Client: Which surface of the target does this antibody Fv cover?

Consultant: The target is a DUF3606 domain-containing protein from Brevundimonas. The Fv covers helices and adjoining loops that mix aromatic, polar and charged side chains. All structures and effects here are computed predictions, unconfirmed by experiment.

Client: The target sequence is: MNQALWVHTADRIMKRDWCIGTADAGVSPEQLERAWRDGETPEAFVTWFAQKYDLIRFDPNPYRPSKA

The starting Fv is: VH: QVQLVESGGGVVRPGRSLRLSCAASGFTISSLTMNWVRQAPGKGLEWVAYIADIPSVKYYRDSVKGRFTISRDDSKNTLYLQMNSLRTEDTAVYYCARFPEVGLFSNNEDLLTAVWGLGTTVTVSS VL: DIVMTQSPLSLSVTPGEPASISCRSSQSLQDSLGINLLDWYLQKPGHSPQLLIYLASNRASGVPDRFSGSGSGTEYTLKISRVEAEDVGVYYCMQSWLPRVTFGQGTKLEIK

Co-folded model of the target and the binder:
Amino acid sequence: MNQALWVHTADRIMKRDWCIGTADAGVSPEQLERAWRDGETPEAFVTWFAQKYDLIRFDPNPYRPSKA
Amino acid sequence: QVQLVESGGGVVRPGRSLRLSCAASGFTISSLTMNWVRQAPGKGLEWVAYIADIPSVKYYRDSVKGRFTISRDDSKNTLYLQMNSLRTEDTAVYYCARFPEVGLFSNNEDLLTAVWGLGTTVTVSS
Amino acid sequence: DIVMTQSPLSLSVTPGEPASISCRSSQSLQDSLGINLLDWYLQKPGHSPQLLIYLASNRASGVPDRFSGSGSGTEYTLKISRVEAEDVGVYYCMQSWLPRVTFGQGTKLEIK
């Protein structure tokens, strides 16, 4: 996957699942580039970032138990 | 108290399979990214695999890709590593682990900690 | 992968004296918020790793204040102001700037 498509896909997934784009969430351009170079999938990287920075996932079932 | 306990290690010949389990207690893994890390005898730490809170999101180091499968059963609060086509190079102590997060948007200070399991030994030899 | 290089790989220290361990990364570990995504672990003999320092300079809960971390970008240092016998083990730096975490080679600390 070329870098431009990869970055666009990562941004789309982040907007879909966390309602915020990669730039607005503070994902560094350097992190995006290196994840792409390392063969990370866009989904794996964005999911990792959201967990690492504890972003609130869009959840259609708001009664899910919160973290302890 | 917070704890991770691995099991399922053993001594096997090359080409065989093992399944490791990692039982969590004192915290819930269902919303966490979890990892496997291994340490060959007398060597340093080497990351193996991770699984996200969404179980379909997984990643592997290249040397185990296609042979190892990470999985989770959140109802049992347990992480798994299925290891197929084992090689002598896979000989190590295997740890499950949770790494610290940044926590900028969280009130949960438990995210600023790490949890490592006790380790389970896998020996692959002829 | 991001290569993490520790120095020294082995350290022999008289009790009560200071120790310093360096960790160099093949690229910057600083994110767009200025946070350095480097953690330090101690693995005591016969034990699993335990967290000492997270995000370069923050002591984990229960870690004595004789441990301190510093550095940014590509250069990081763990300092022990007065080494005690319980500090024996192997020290690892770990980068979490990407999902594929990598560890330094380890620094074995022994008491003279």

Consultant: I mark the binder's heavy and light chains with H: and L:, and target residues carry no prefix. Numbering is sequential along each chain.

Client: What does H:Thr33 to Gly do in CDR-H1?

Consultant: It is predicted to be beneficial and becomes the running best. Threonine only grazes Gln51, whereas glycine hydrogen-bonds to it through the backbone. Removing the branched side chain may let the loop settle against this helix. Elsewhere, H:Ile54 shifts from Arg57 to Thr47, and L:Ser32 gains hydrogen bonds to the target's backbone.

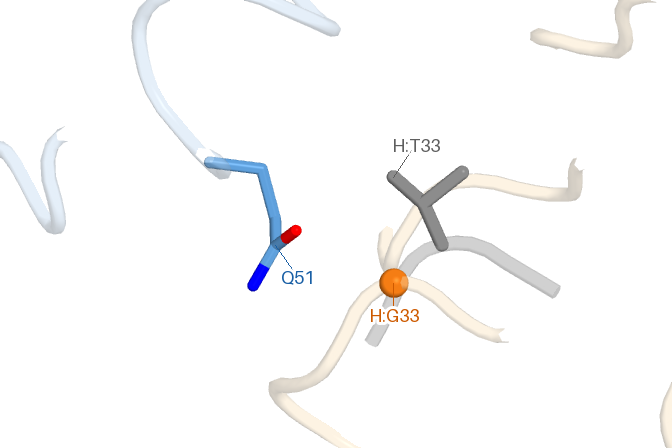
H:Thr33 to Gly beside Gln51, with the old side chain gray, the new residue orange and the target blue. Only one of the repeated predictions is pictured each time, with dashes for its possible hydrogen bonds; the text counts only contacts that most of the models share.

Client: With that glycine kept, what about H:Val102 to Trp in CDR-H3?

Consultant: This is predicted to be strongly deleterious. Valine lies against Lys52 and Tyr53 while its backbone pairs with that of Lys52. The tryptophan design has no reliable placement on the target, perhaps because the large ring prevents this close approach.

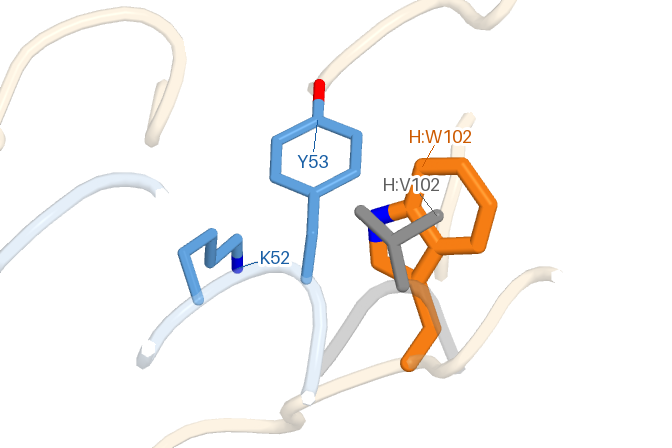
H:Val102 to Trp, with target Lys52 and Tyr53.

Client: And L:Trp97 to Arg in CDR-L3?

Consultant: The prediction is strongly deleterious. Tryptophan rests on Glu30 and Gln31, and its backbone hydrogen-bonds to Gln31. With arginine, the arrangement of the complex is uncertain. A flexible, charged chain probably cannot substitute for a broad ring on this helix.

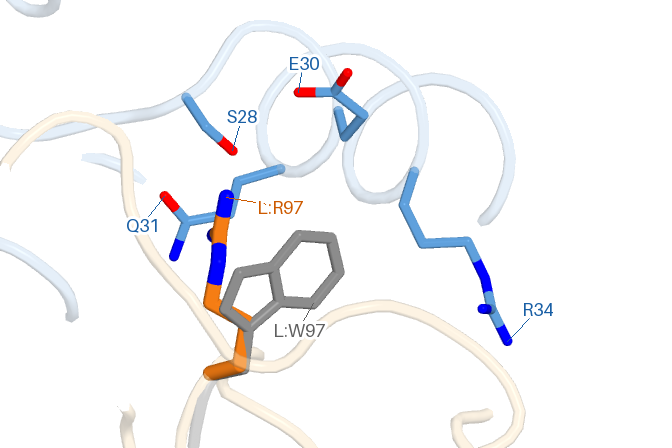
L:Trp97 to Arg, overlaid on the earlier pose beside Ser28, Glu30, Gln31 and Arg34.

Client: How does its neighbour respond, with L:Ser96 to Ile?

Consultant: That replacement is also predicted to be strongly deleterious. Serine hydrogen-bonds to Lys52, and no convincing complex emerges with isoleucine. Putting branched hydrocarbon in place of a small polar group likely deprives the lysine of a partner and crowds it.

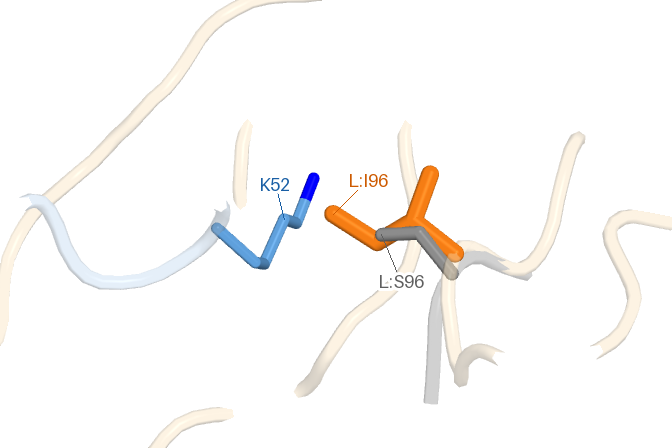
L:Ser96 to Ile, overlaid on the earlier pose beside Lys52.

Client: What happens with L:Pro99 to Met in the same loop?

Consultant: A large deleterious effect is predicted. Proline sits against Trp48, while the methionine design cannot be placed with confidence. Proline may supply both a compact surface for the aromatic ring and a restraint on the loop's shape.

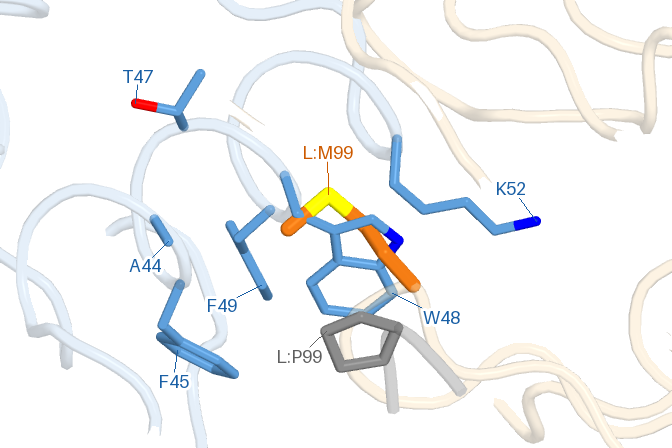
L:Pro99 to Met, overlaid on the earlier pose near Ala44, Phe45, Trp48 and Lys52.

Client: What about L:Leu98 to Trp, also in CDR-L3?

Consultant: It is predicted to be neutral, so the running best stands. Leucine contacts Arg34, and tryptophan additionally reaches Gln31, Ala35 and Phe45. Other contacts rearrange, with hydrogen bonds lost between L:Gln27 and Arg34 and between H:Glu101 and Gln51. The gains and losses may cancel.

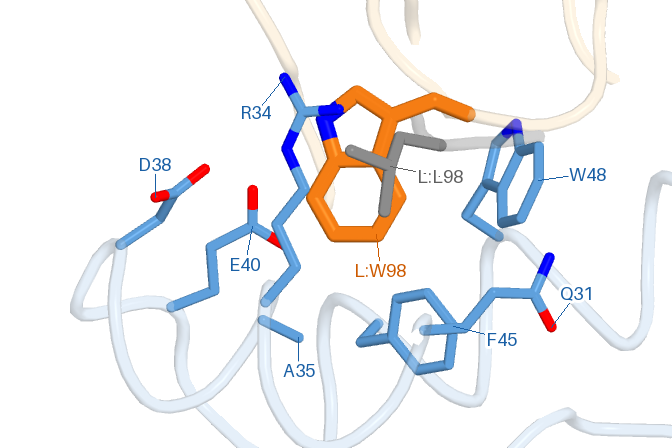
L:Leu98 to Trp among target Gln31, Arg34, Ala35 and Phe45.

Client: How does H:Leu104 to Lys fare in CDR-H3?

Consultant: This design is predicted to be beneficial and becomes the running best. Leucine only brushes Tyr53, and lysine has no persistent target contact, so the contacts do not explain the gain. A charged side chain may simply suit a position facing water.

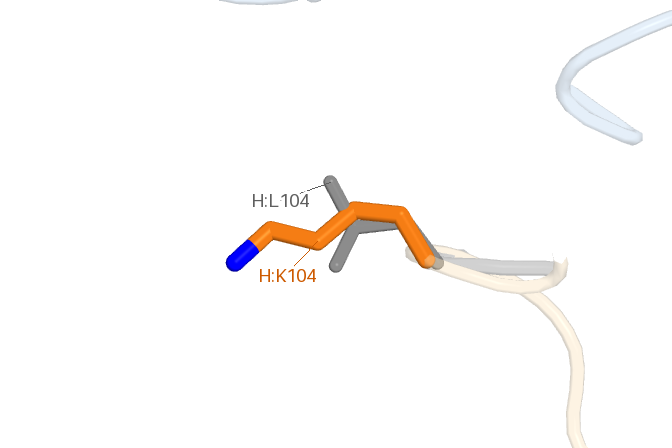
H:Leu104 to Lys, with no target residue close enough to draw.

Client: On that background, what does L:Pro99 to Tyr do?

Consultant: It is predicted to be strongly deleterious. Proline here nestles against Phe45 and Trp48, and tyrosine leaves the Fv without a dependable position. Since flexible methionine and aromatic tyrosine both fare badly, proline's small size or backbone constraint probably matters.

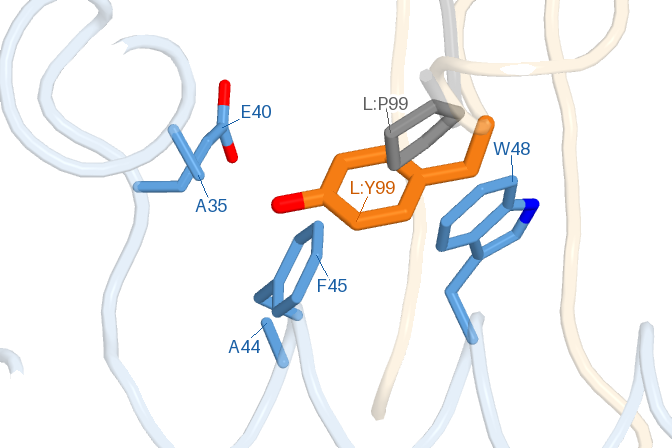
L:Pro99 to Tyr, overlaid on the earlier pose near Glu40, Phe45 and Trp48.

Client: And L:Leu98 to Met?

Consultant: The replacement is predicted to be beneficial and joins the running best. Methionine keeps leucine's contact with Arg34 and adds Gln31, Ala35 and Phase45. Tryptophan reaches these too, but methionine does so without costing contacts elsewhere, plausibly because its slender chain adapts to the space between the helices.

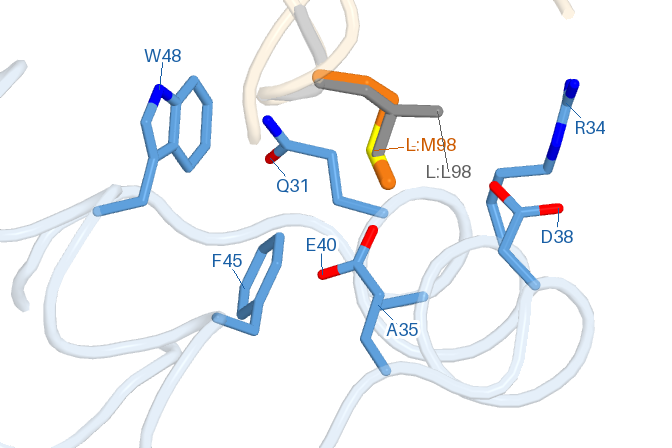
L:Leu98 to Met among target Gln31, Arg34, Ala35 and Phase45.

Client: What follows from L:Met98 to Gly?

Consultant: That is predicted to be deleterious, so methionine stays. Its packing gives way to glancing contact with Arg34 and Trp48, and losses elsewhere include the hydrogen bond from L:Gln27 to Arg34. Glycine presumably leaves the space unfilled and may loosen the loop.

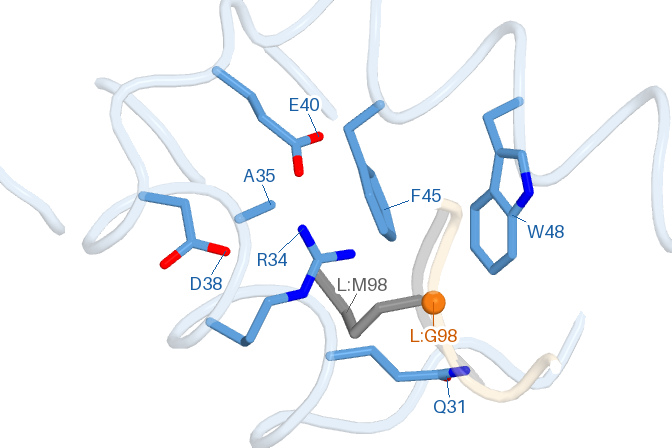
L:Met98 to Gly, with target Gln31, Arg34, Ala35, Phe45 and Trp48.

Client: In CDR-H2, what is the effect of H:Tyr59 to Ile?

Consultant: It is predicted to be neutral and is not carried forward. Tyrosine lies against Glu40 and Ala44, hydrogen-bonding to Glu40 and the backbone of Ala44 and Phe45. Isoleucine retains only the Ala44 packing, but L:Arg100 gains a salt bridge to Glu40, which may compensate.

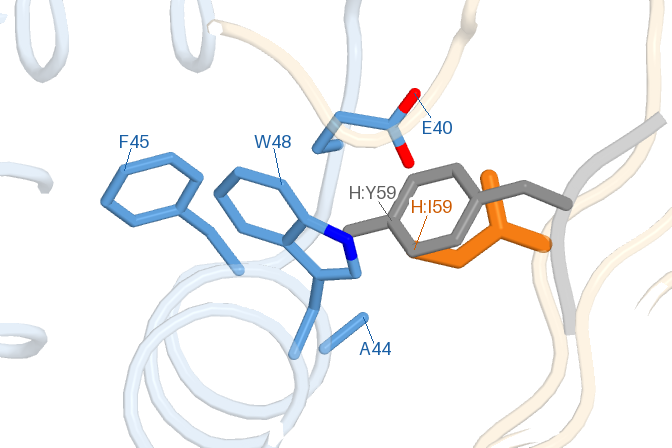
H:Tyr59 to Ile beside target Glu40, Ala44, Phe45 and Trp48.

Client: What about H:Ser31 to Asp in CDR-H1?

Consultant: The prediction is neutral, and serine stays. Serine makes only faint contact with Gln51, while aspartate hydrogen-bonds to it through the backbone. That bond does not use the carboxylate, which may be why the new side chain adds little.

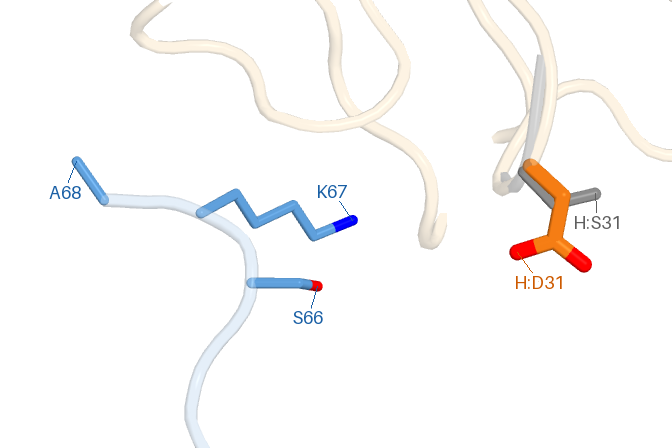
H:Ser31 to Asp, with target Ser66, Lys67 and Ala68.

Client: And L:Ser32 to Gly in CDR-L1?

Consultant: This is predicted to be beneficial, giving a new running best. Serine touches Gly26 and Ser28 and hydrogen-bonds to the backbone of Ala23, Gly26 and Val27. Glycine keeps only the bond between its own backbone and that of Gly26. The lost contacts do not explain an improvement, though glycine's flexibility might ease that pairing.

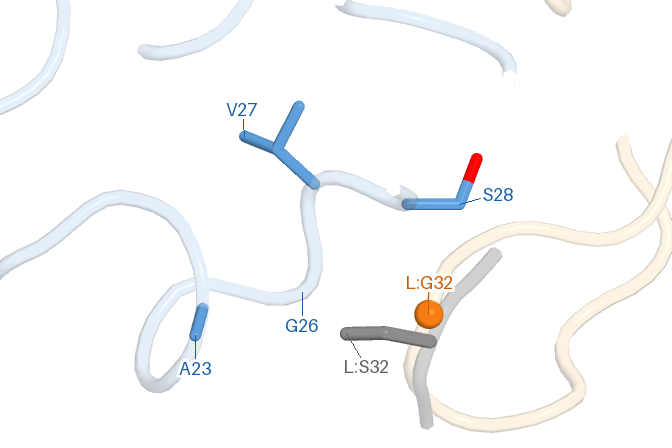
L:Ser32 to Gly beside target Ala23, Gly26, Val27 and Ser28.

Client: How does H:Tyr59 to Met compare with that design?

Consultant: It is predicted to be neutral, so tyrosine remains. Methionine preserves the packing against Glu40 and Ala44 but loses the hydrogen bonds, and L:Arg100 again pairs with Glu40. Both replacements suggest that the hydroxyl is dispensable when this glutamate has another partner.

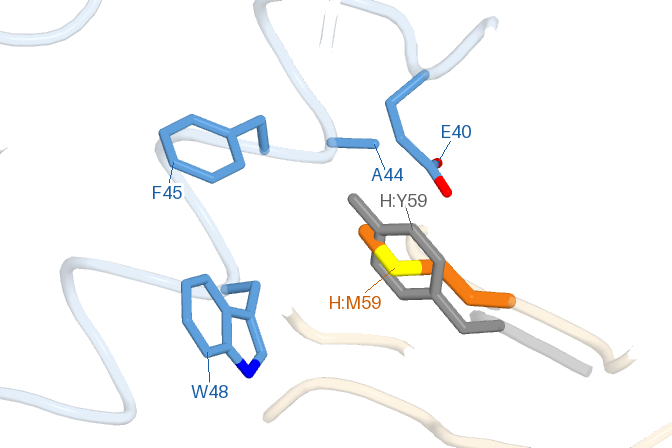
H:Tyr59 to Met beside target Glu40, Ala44, Phe45 and Trp48.

Client: What does H:Ser106 to Leu do in CDR-H3?

Consultant: A neutral effect is predicted, leaving the running best unchanged. Serine touches Asp54 and hydrogen-bonds to it, whereas leucine makes no lasting target contact. That bond seems to contribute little, perhaps because water can serve the aspartate equally well.

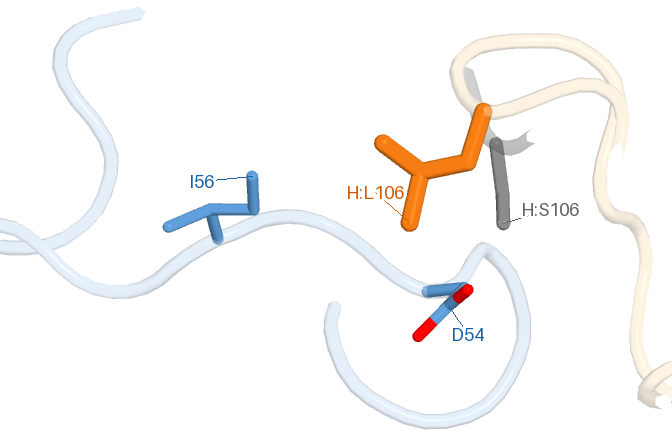
H:Ser106 to Leu, with target Asp54 and Ile56.

Client: Which design is best overall?

Consultant: It combines H:Thr33 to Gly, H:Leu104 to Lys, L:Leu98 to Met and L:Ser32 to Gly. Together they are predicted to be strongly beneficial relative to the start, with a confidently modelled interface.

Its sequence is: VH: QVQLVESGGGVVRPGRSLRLSCAASGFTISSLGMNWVRQAPGKGLEWVAYIADIPSVKYYRDSVKGRFTISRDDSKNTLYLQMNSLRTEDTAVYYCARFPEVGKFSNNEDLLTAVWGLGTTVTVSS VL: DIVMTQSPLSLSVTPGEPASISCRSSQSLQDGLGINLLDWYLQKPGHSPQLLIYLASNRASGVPDRFSGSGSGTEYTLKISRVEAEDVGVYYCMQSWMPRVTFGQGTKLEIK

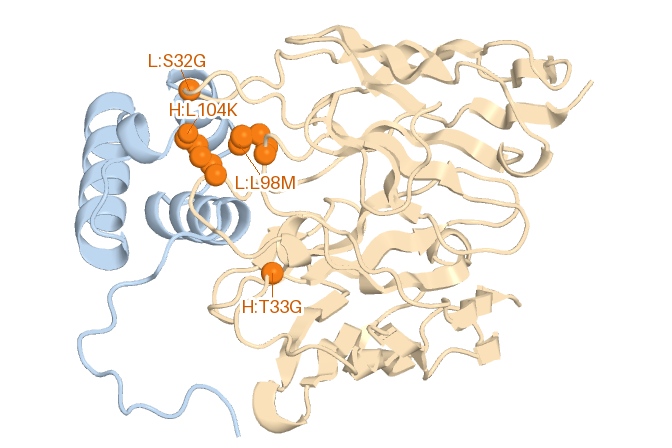
The final complex, with the target pale blue, the binder pale orange and side chains that differ from the start as orange spheres.

Client: What does this target want from a binder?

Consultant: The predictions favor a closely fitted CDR-L3 and CDR-H3. Small, polar L:Ser96 partners Lys52, aromatic L:Trp97 covers Glu30, Gln31 and Arg34, and compact L:Pro99 meets Phe45 and Trp48. Between them, a flexible hydrophobic chain suits L:98. Modestly sized H:Val102 lies on Lys52 and Tyr53 with its backbone paired to the target.

They also favor glycine at H:33 and L:32, where the backbone bonds to Gln51 and Gly26 respectively, and lysine over leucine at H:104. Positions H:31, H:59 and H:106 tolerate the replacements tried. They argue against a bulky ring at H:102, larger side chains at L:99, branched hydrocarbon at L:96, arginine at L:97 and removing the side chain at L:98.